Student: A lysine on one of this target's helices offers both a positive charge and a long hydrocarbon stem. How does a minibinder fit around it? The target is a Flavobacterium protein of the nuclear transport factor 2 family.

Target sequence: MNIKNKQLIKDVFTQVVESTVVDEKIIADFFHPKYQQNVDGVQLDYSGFIQHMKAQKGIISNITVNFRNIVAEDELVFTNHDVIVTKNDGTIIKIHVLGEFRIAEGKIISCDELTRLEQGAPEDHNIGSMTE

Starting binder: SDAEVRRLLEEMMAEMARFLSPEERRALAAQRDSLFARVKNVLDKLRANGGNGSLILLVEVRGKVLGVQFTMRDGKATLEVEPYDPKLFRFFT

This is the structural model for those sequences.
Amino acid sequence: MNIKNKQLIKDVFTQVVESTVVDEKIIADFFHPKYQQNVDGVQLDYSGFIQHMKAQKGIISNITVNFRNIVAEDELVFTNHDVIVTKNDGTIIKIHVLGEFRIAEGKIISCDELTRLEQGAPEDHNIGSMTE
Amino acid sequence: SDAEVRRLLEEMMAEMARFLSPEERRALAAQRDSLFARVKNVLDKLRANGGNGSLILLVEVRGKVLGVQFTMRDGKATLEVEPYDPKLFRFFT
């Protein structure tokens, strides 16, 4: 269970977060229809998350996630990871993220993240925190 | 192809004009070359993903922001335009 749930989170980062487009069929394979997220106190549901990613990915050329740690217990997966974003204009944004993911019915049903901008302008944190 | 990009750009600008004043329409027209490059970039990304997926291009015209959603299915692109509510983007601080 723990290995399976960690692999699910690793796969979602590769197939959804690091993707340069939004593919709703792929997202539906990973995210529960009742998905809710909280990133730095800002909440989105499933449809808000989809719209957010579509806009975010429209201004980036690359996004890479590097895990410092990933641990799982039962339905919870915790990550400590770095996000590196290259915007279409070449600007580099770096964000350090602590995330809690909850899995239900084999899909991600919730995410709760705290983020810290490590490189980039504060305005980029608003757009760049969308990387989480 | 550049021809497909030009066609979609013209469709995009025509649909955006429905939400814009005459002055805003002139400001939009002044962005044509940069919008061509941005639409091309969107289509290139969608093609690179097997011709499937969607992206939203946010276009600012004199302070007003419109969202242009591009959707590609089996290599065929369509678009929708609607006003974008900046309050919905204040989610992230």
């Amino acid at each position: 269970m723990n290995i399976k749930n960690k692999q699910l989170i690793k796969d979602v980062f590769t197939q959804v977060v690091e993707s340069t487009v939004v593919d709703e069929k792929i997202i539906a394979d990973f995210f529960h229809p009742k998905y809710q997220q909280n990133v730095d106190g800002v909440q989105l549901d499933y449809s808000g998350f989809i719209q957010h990613m579509k806009a975010q990915k429209g201004i980036i050329s690359n996004i890479t996630v590097n895990f410092r740690n990933i641990v799982a217990e039962d339905e919870l997966v915790f990550t400590n990871h770095d996000v590196i974003v290259t915007k279409n204009d070449g600007t580099i944004i770096k964000i350090h993220v602590l995330g809690e993911f909850r899995i239900a019915e084999g899909k991600i049903i919730s995410c709760d993240e705290l983020t810290r901008l490590e490189q980039g302008a504060p305005e980029d944190h608003n757009i760049g925190s969308m990387t989480e | 192809s550049d021809a497909e990009v030009r066609r979609l750009l013209e469709e995009m600008m025509a649909e955006m004009a429905r939400f814009l004043s005459p002055e805003e329409r002139r400001a939009l027209a002044a962005q044509r070359d940069s919008l061509f490059a941005r639409v091309k970039n969107v289509l290139d990304k969608l093609r690179a993903n097997g011709g499937n997926g969607s992206l939203i291009l946010l276009v600012e015209v004199r302070g007003k922001v419109l969202g242009v959603q591009f959707t590609m299915r089996d290599g065929k692109a369509t678009l929708e335009v609607e006003p974008y509510d900046p309050k919905l983007f204040r989610f992230f601080t």

Tutor: All structures and binding changes here are computed, not measured. That lysine, Lys54, makes a backbone hydrogen bond with Ile56 on the binder's first strand and a side-chain one with the binder's Gln69. Binder Leu55 rests against target Val21 and Lys57, while binder Lys45 hydrogen-bonds to the target backbone at Lys57 and Ile60.

Student: With that as the parent sequence, what about replacing the binder's glutamate 15 to glutamine, leucine 55 to aspartate and phenylalanine 92 to proline?

Tutor: Predicted affinity decreases sharply, and no reliable pose emerges. Aspartate puts charge where leucine met nonpolar surface, a plausible cost, though the replacements cannot be separated.

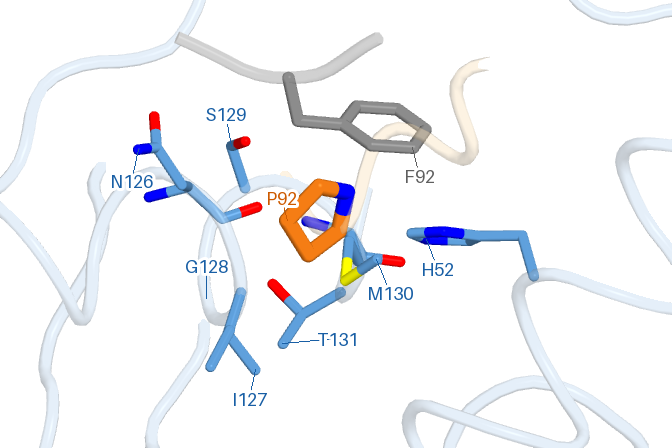
Phenylalanine 92 to proline near target His52 and Met130, with the old side chain gray, the new orange and target residues blue. Only one of the repeated predictions is pictured each time, with dashes for its possible hydrogen bonds; a bond that most other predictions lack is treated as absent in the text.

Student: Leucine 55 to glutamine, isoleucine 56 to alanine and phenylalanine 89 to alanine?

Tutor: Computed binding falls steeply, with placement uncertain. Ile56 and Phe89 both covered target Ala55, so this variant probably strips away too much hydrophobic contact.

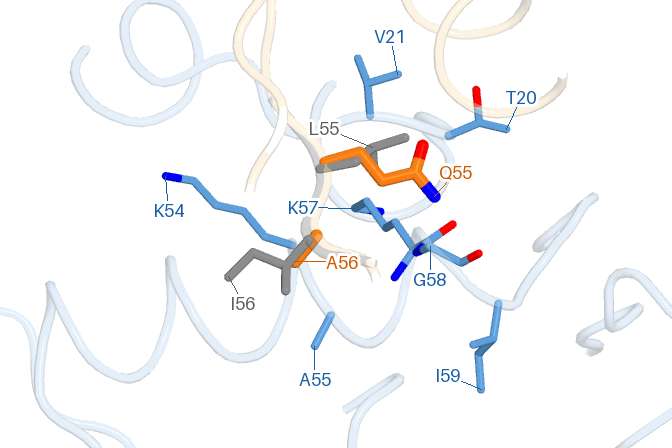
Leucine 55 to glutamine and isoleucine 56 to alanine near target Val21, Lys54 and Ala55.

Student: Lysine 45 to arginine, glutamine 69 to glutamate and phenylalanine 92 to proline?

Tutor: This is predicted to weaken binding. Arg45 keeps the backbone bonds, Glu69 forms a salt bridge with target Lys54, and Pro92 meets target Thr115. These contacts don't explain the decline.

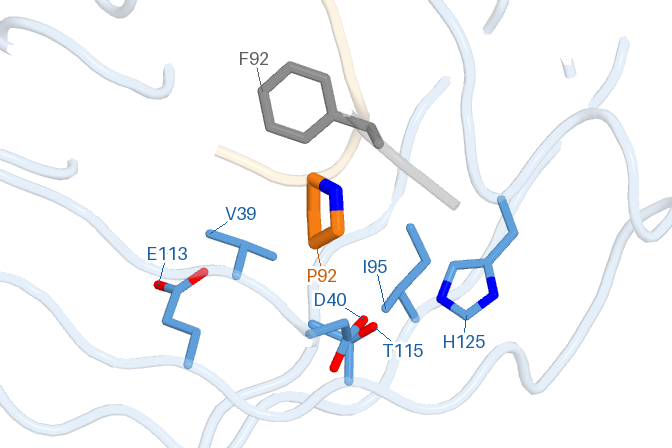
Phenylalanine 92 to proline near target Val39 and Thr115.

Student: Leucine 46 to phenylalanine, leucine 55 to histidine and isoleucine 56 to threonine?

Tutor: The variant is far less likely to bind, by the model, and has no dependable pose. Both leucines touched target Val21, where rings may fit poorly, and threonine offers less nonpolar surface than isoleucine.

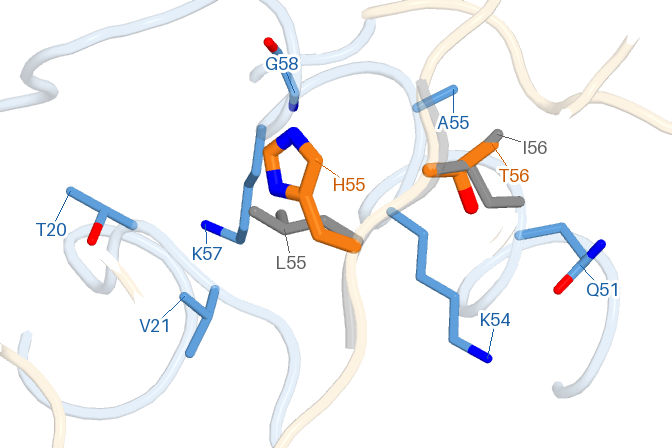
Leucine 55 to histidine and isoleucine 56 to threonine near target Val21 and Lys54.

Student: Lysine 45 to aspartate, asparagine 49 to leucine and leucine 55 to alanine?

Tutor: Predicted affinity drops greatly, and the binder cannot be placed reliably. Aspartate cannot donate lysine's hydrogen bonds, and the other replacements alter the packing around target Val21.

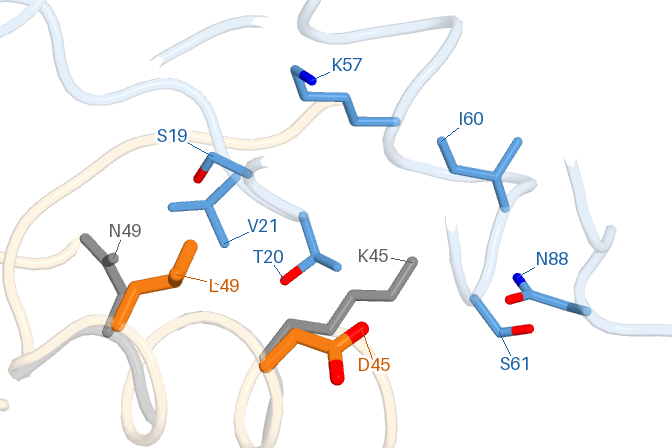
Lysine 45 to aspartate and asparagine 49 to leucine near target Val21, Lys57 and Ile60.

Student: Lysine 45 to serine with phenylalanine 92 to leucine?

Tutor: Computed binding goes far down, again without a trustworthy pose. Phe92 only grazed the target, so I suspect serine, probably too short to reach the backbone that Lys45 bonded.

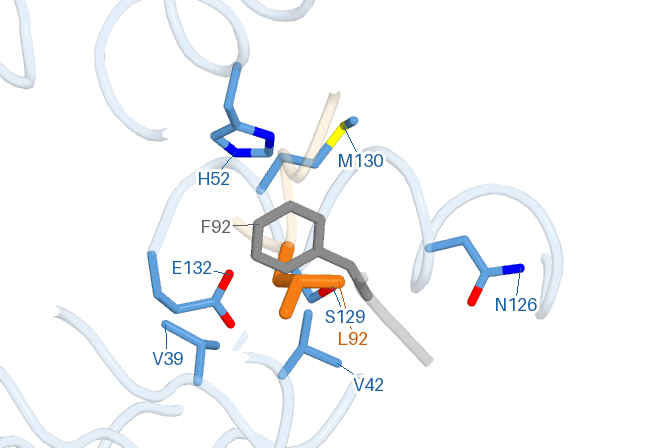
Phenylalanine 92 to leucine near target Val39, His52 and Met130.

Student: Serine 54 to alanine, glutamine 69 to glutamate and proline 86 to leucine?

Tutor: This is predicted to strengthen binding, and becomes the parent sequence. Ala54 keeps serine's backbone bond to target Val22. Glu69 turns the hydrogen bond with target Lys54 into a salt bridge, despite target Glu24 nearby. The pose shifts, with Leu86 reaching target Met130 and Leu88 meeting target Leu44. Glu69 also appeared in a losing variant, so the combination earns the credit.

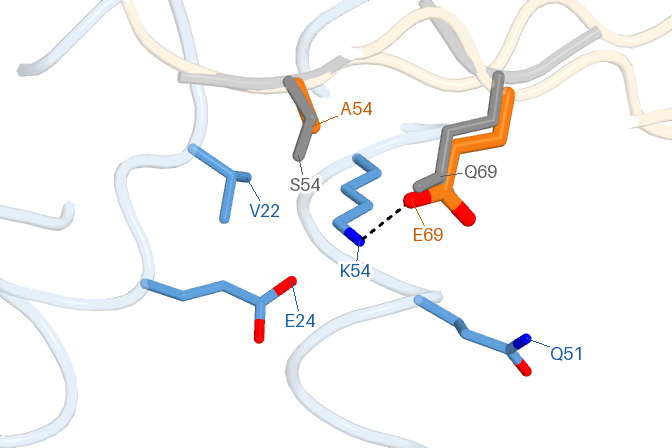
Serine 54 to alanine and glutamine 69 to glutamate near target Val22, Glu24 and Lys54.

Student: Alanine 37 to aspartate and arginine 90 to tyrosine?

Tutor: Predicted affinity decreases markedly. Tyr90 retains arginine's contact with target Val42 and adds a backbone bond to target His52, but binder Asn41 and Leu88 lose their contacts with target Asn88 and Leu44. Asp37 makes no lasting contact; it might unsettle its own helix.

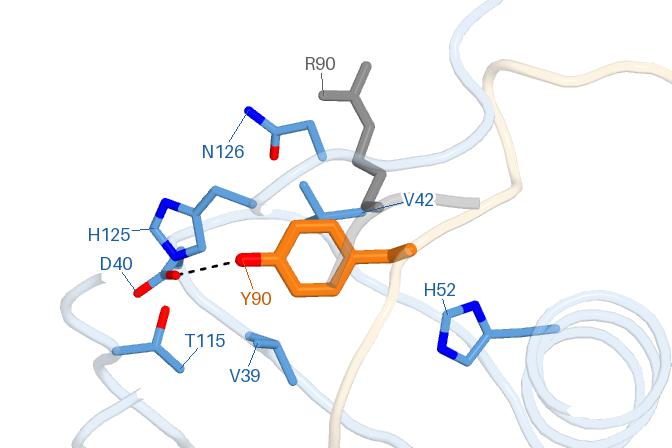
Arginine 90 to tyrosine near target Val42 and His52.

Student: Leucine 55 to methionine and leucine 58 to phenylalanine?

Tutor: Computed binding goes down. Phe58 adds contact with target Ile59, but Met55 loses target Val21, the pose moves, and the hydrogen bonds from binder Lys45 and Asn41 disappear. Shape seems to matter alongside hydrophobicity.

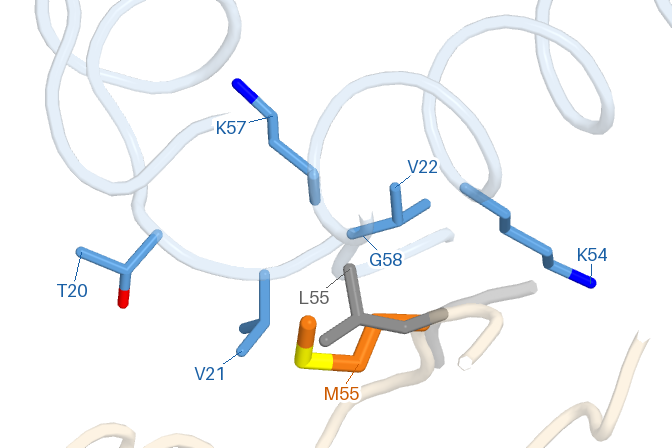
Leucine 55 to methionine near target Val21 and Lys57.

Student: Glutamate 82 to arginine and arginine 90 to tyrosine?

Tutor: The variant is more likely to bind, by the model, and takes over as parent sequence. Arg82 merely brushes target Gln51. Tyr90 now nestles among the target's Val39, Val42, Leu44, His52 and Ile127 and hydrogen-bonds to its Gln37. A ring with a polar tip suits this mostly nonpolar patch, though its earlier showing suggests that accompanying replacements matter.

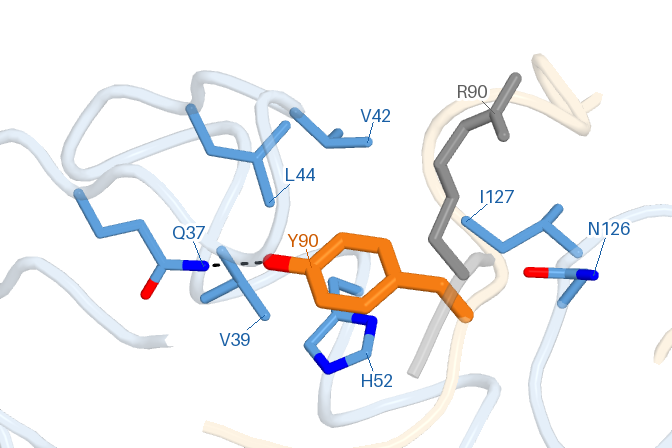
Arginine 90 to tyrosine among target Gln37, Val39, Val42, Leu44 and His52.

Student: Serine 34 to arginine, aspartate 44 to glutamate and phenylalanine 92 to proline?

Tutor: Predicted affinity decreases. Arg34 gains a hydrogen bond to target Glu132's backbone, Glu44 stays clear of the interface, and position 92 trades target Ile63 for Val83 and Val97. No cause is evident.

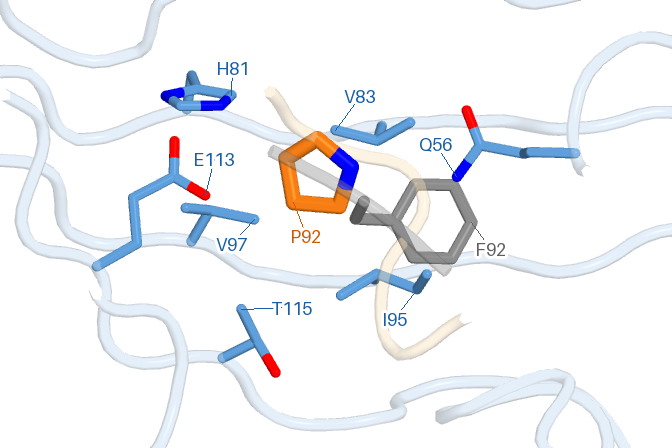
Phenylalanine 92 to proline near target Val83 and Val97.

Student: Arginine 73 to lysine and leucine 86 to isoleucine?

Tutor: These are predicted to weaken binding. Lys73 escapes arginine's closeness to the positive target Lys25, and Ile86, like the leucine, only skims the target's tail. The contacts leave the loss unexplained.

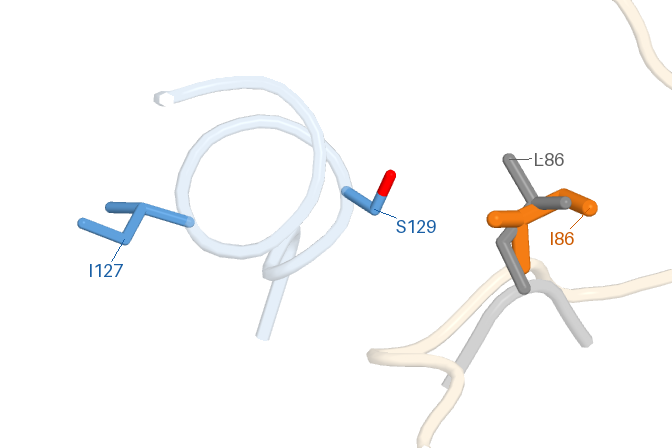
Leucine 86 to isoleucine near target Ile127 and Ser129.

Student: Lysine 45 to arginine, tyrosine 90 to arginine and phenylalanine 92 to proline?

Tutor: Computed binding goes down heavily. Arg45 preserves the backbone bonds and Pro92 finds nonpolar neighbors. Arg90 gains a salt bridge to target Asp40 and several hydrogen bonds but abandons tyrosine's patch, suggesting that polar contacts compensate poorly for that packing.

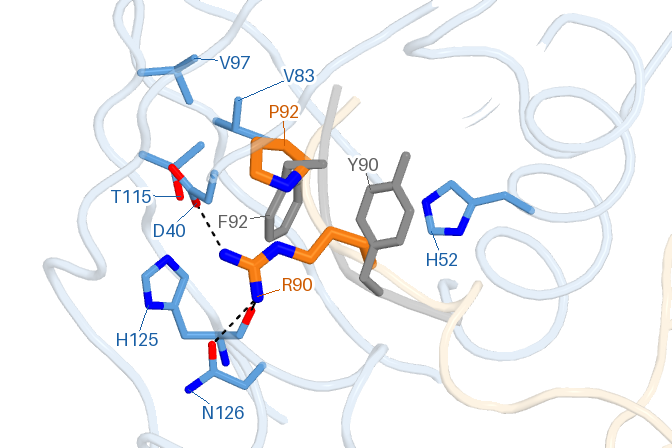
Tyrosine 90 to arginine and phenylalanine 92 to proline near target Asp40, His52 and Val97.

Student: Leucine 58 to glutamine, glutamate 60 to tyrosine and tyrosine 90 to tryptophan?

Tutor: The variant is much less likely to bind, by the model. Gln58 gives up leucine's packing on target Ala55 and Met130, and Tyr60 adds little. Trp90, perhaps too bulky, keeps only target Val42 from tyrosine's partners.

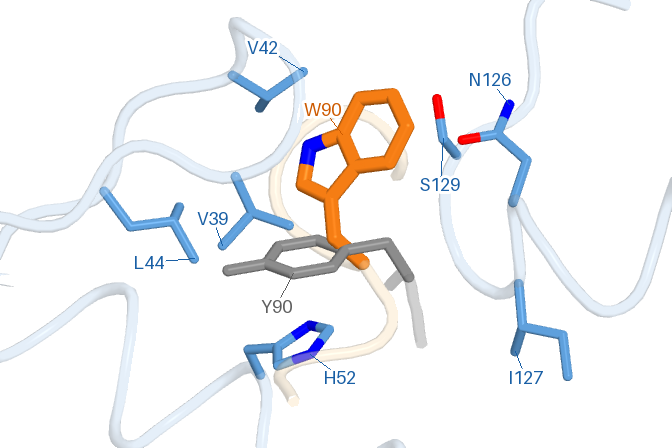
Tyrosine 90 to tryptophan near target Val39, Val42 and Leu44.

Student: Asparagine 52 to lysine, glutamate 60 to glutamine and glutamate 69 to lysine?

Tutor: Predicted affinity plunges, leaving no credible pose. Asn52 and Glu60 hardly touched the target, so the likeliest cause is Lys69, which would repel its former salt-bridge partner, target Lys54.

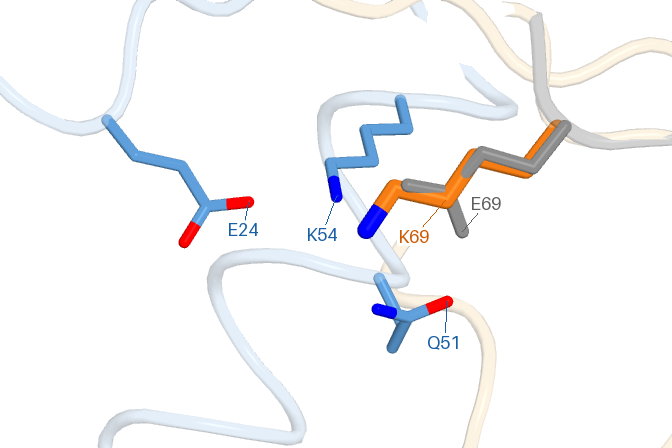
Glutamate 69 to lysine near target Glu24 and Lys54.

Student: Glutamate 69 to lysine, arginine 82 to glutamate and leucine 88 to isoleucine?

Tutor: This is predicted to weaken binding greatly, with the pose unresolved. The shared charge reversal strengthens that suspicion, although isoleucine could also disturb Leu88's backbone bond to target His52, and Arg82 is lost too.

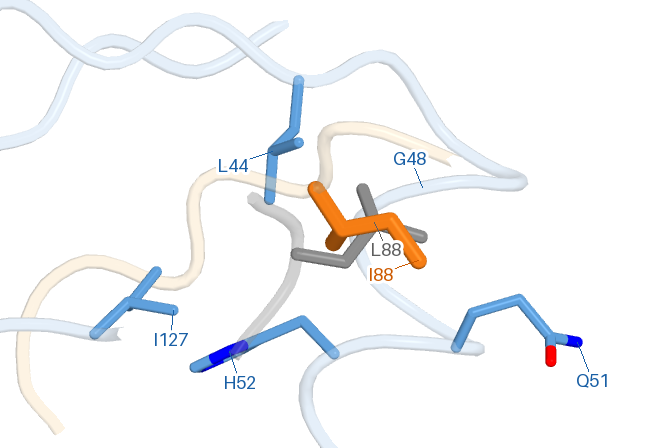
Leucine 88 to isoleucine near target Leu44 and His52.

Student: Serine 34 to arginine, lysine 87 to serine and phenylalanine 92 to proline?

Tutor: Computed binding goes up, so all three are kept. Arg34 grazes target Thr131, Ser87 loses lysine's faint contact with target Ile127, and Pro92 leaves target Ile63 to brush Gln37, Val39 and His52. Such light contacts don't explain the gain. Arg34 and Pro92 fared worse alongside Glu44, so context evidently matters.

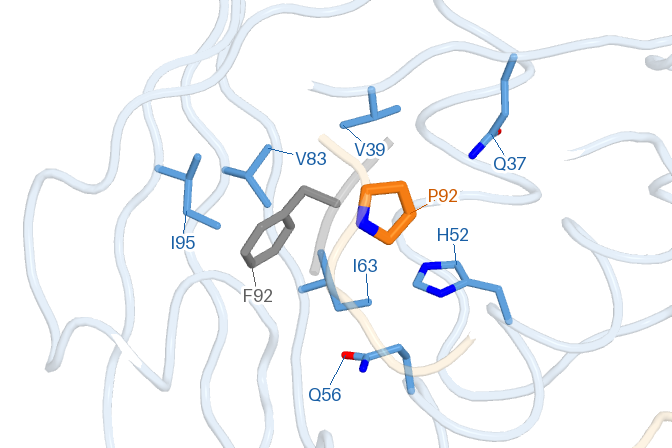
Phenylalanine 92 to proline near target Gln37, Val39 and His52.

Student: Which design is best overall?

Tutor: That last variant, with a confidently modelled interface and predicted binding far above the start. It carries Arg34, Ala54, Glu69, Arg82, Leu86, Ser87, Tyr90 and Pro92.

Final sequence: SDAEVRRLLEEMMAEMARFLSPEERRALAAQRDRLFARVKNVLDKLRANGGNGALILLVEVRGKVLGVEFTMRDGKATLEVRPYDLSLFYFPT

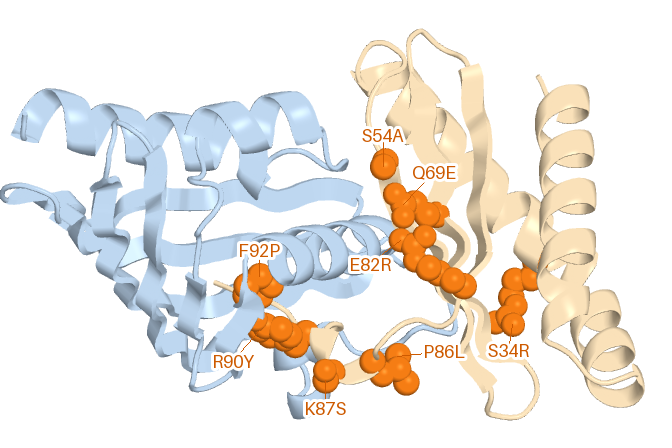
The final complex, with the target pale blue, the binder pale orange and side chains differing from the start as orange spheres.

Student: What does this target want from a binder?

Tutor: No replacement comes alone, so these are inferences. The predictions favor a strand whose positions 54 and 56 bond to the target backbone at Val22 and Lys54, with branched hydrophobic side chains: Leu55 against target Val21, and Ile56 and Leu58 against target Ala55, which binder Phe89 also covers. They favor a long hydrogen-bond donor at 45, glutamate at 69 facing target Lys54, and tyrosine at 90 between target Gln37 and the nonpolar patch around Val42. They disfavor short side chains at 45, polar or small ones at 55, 56 and 58, positive charge at 69, and exchanging that seated tyrosine for arginine or tryptophan.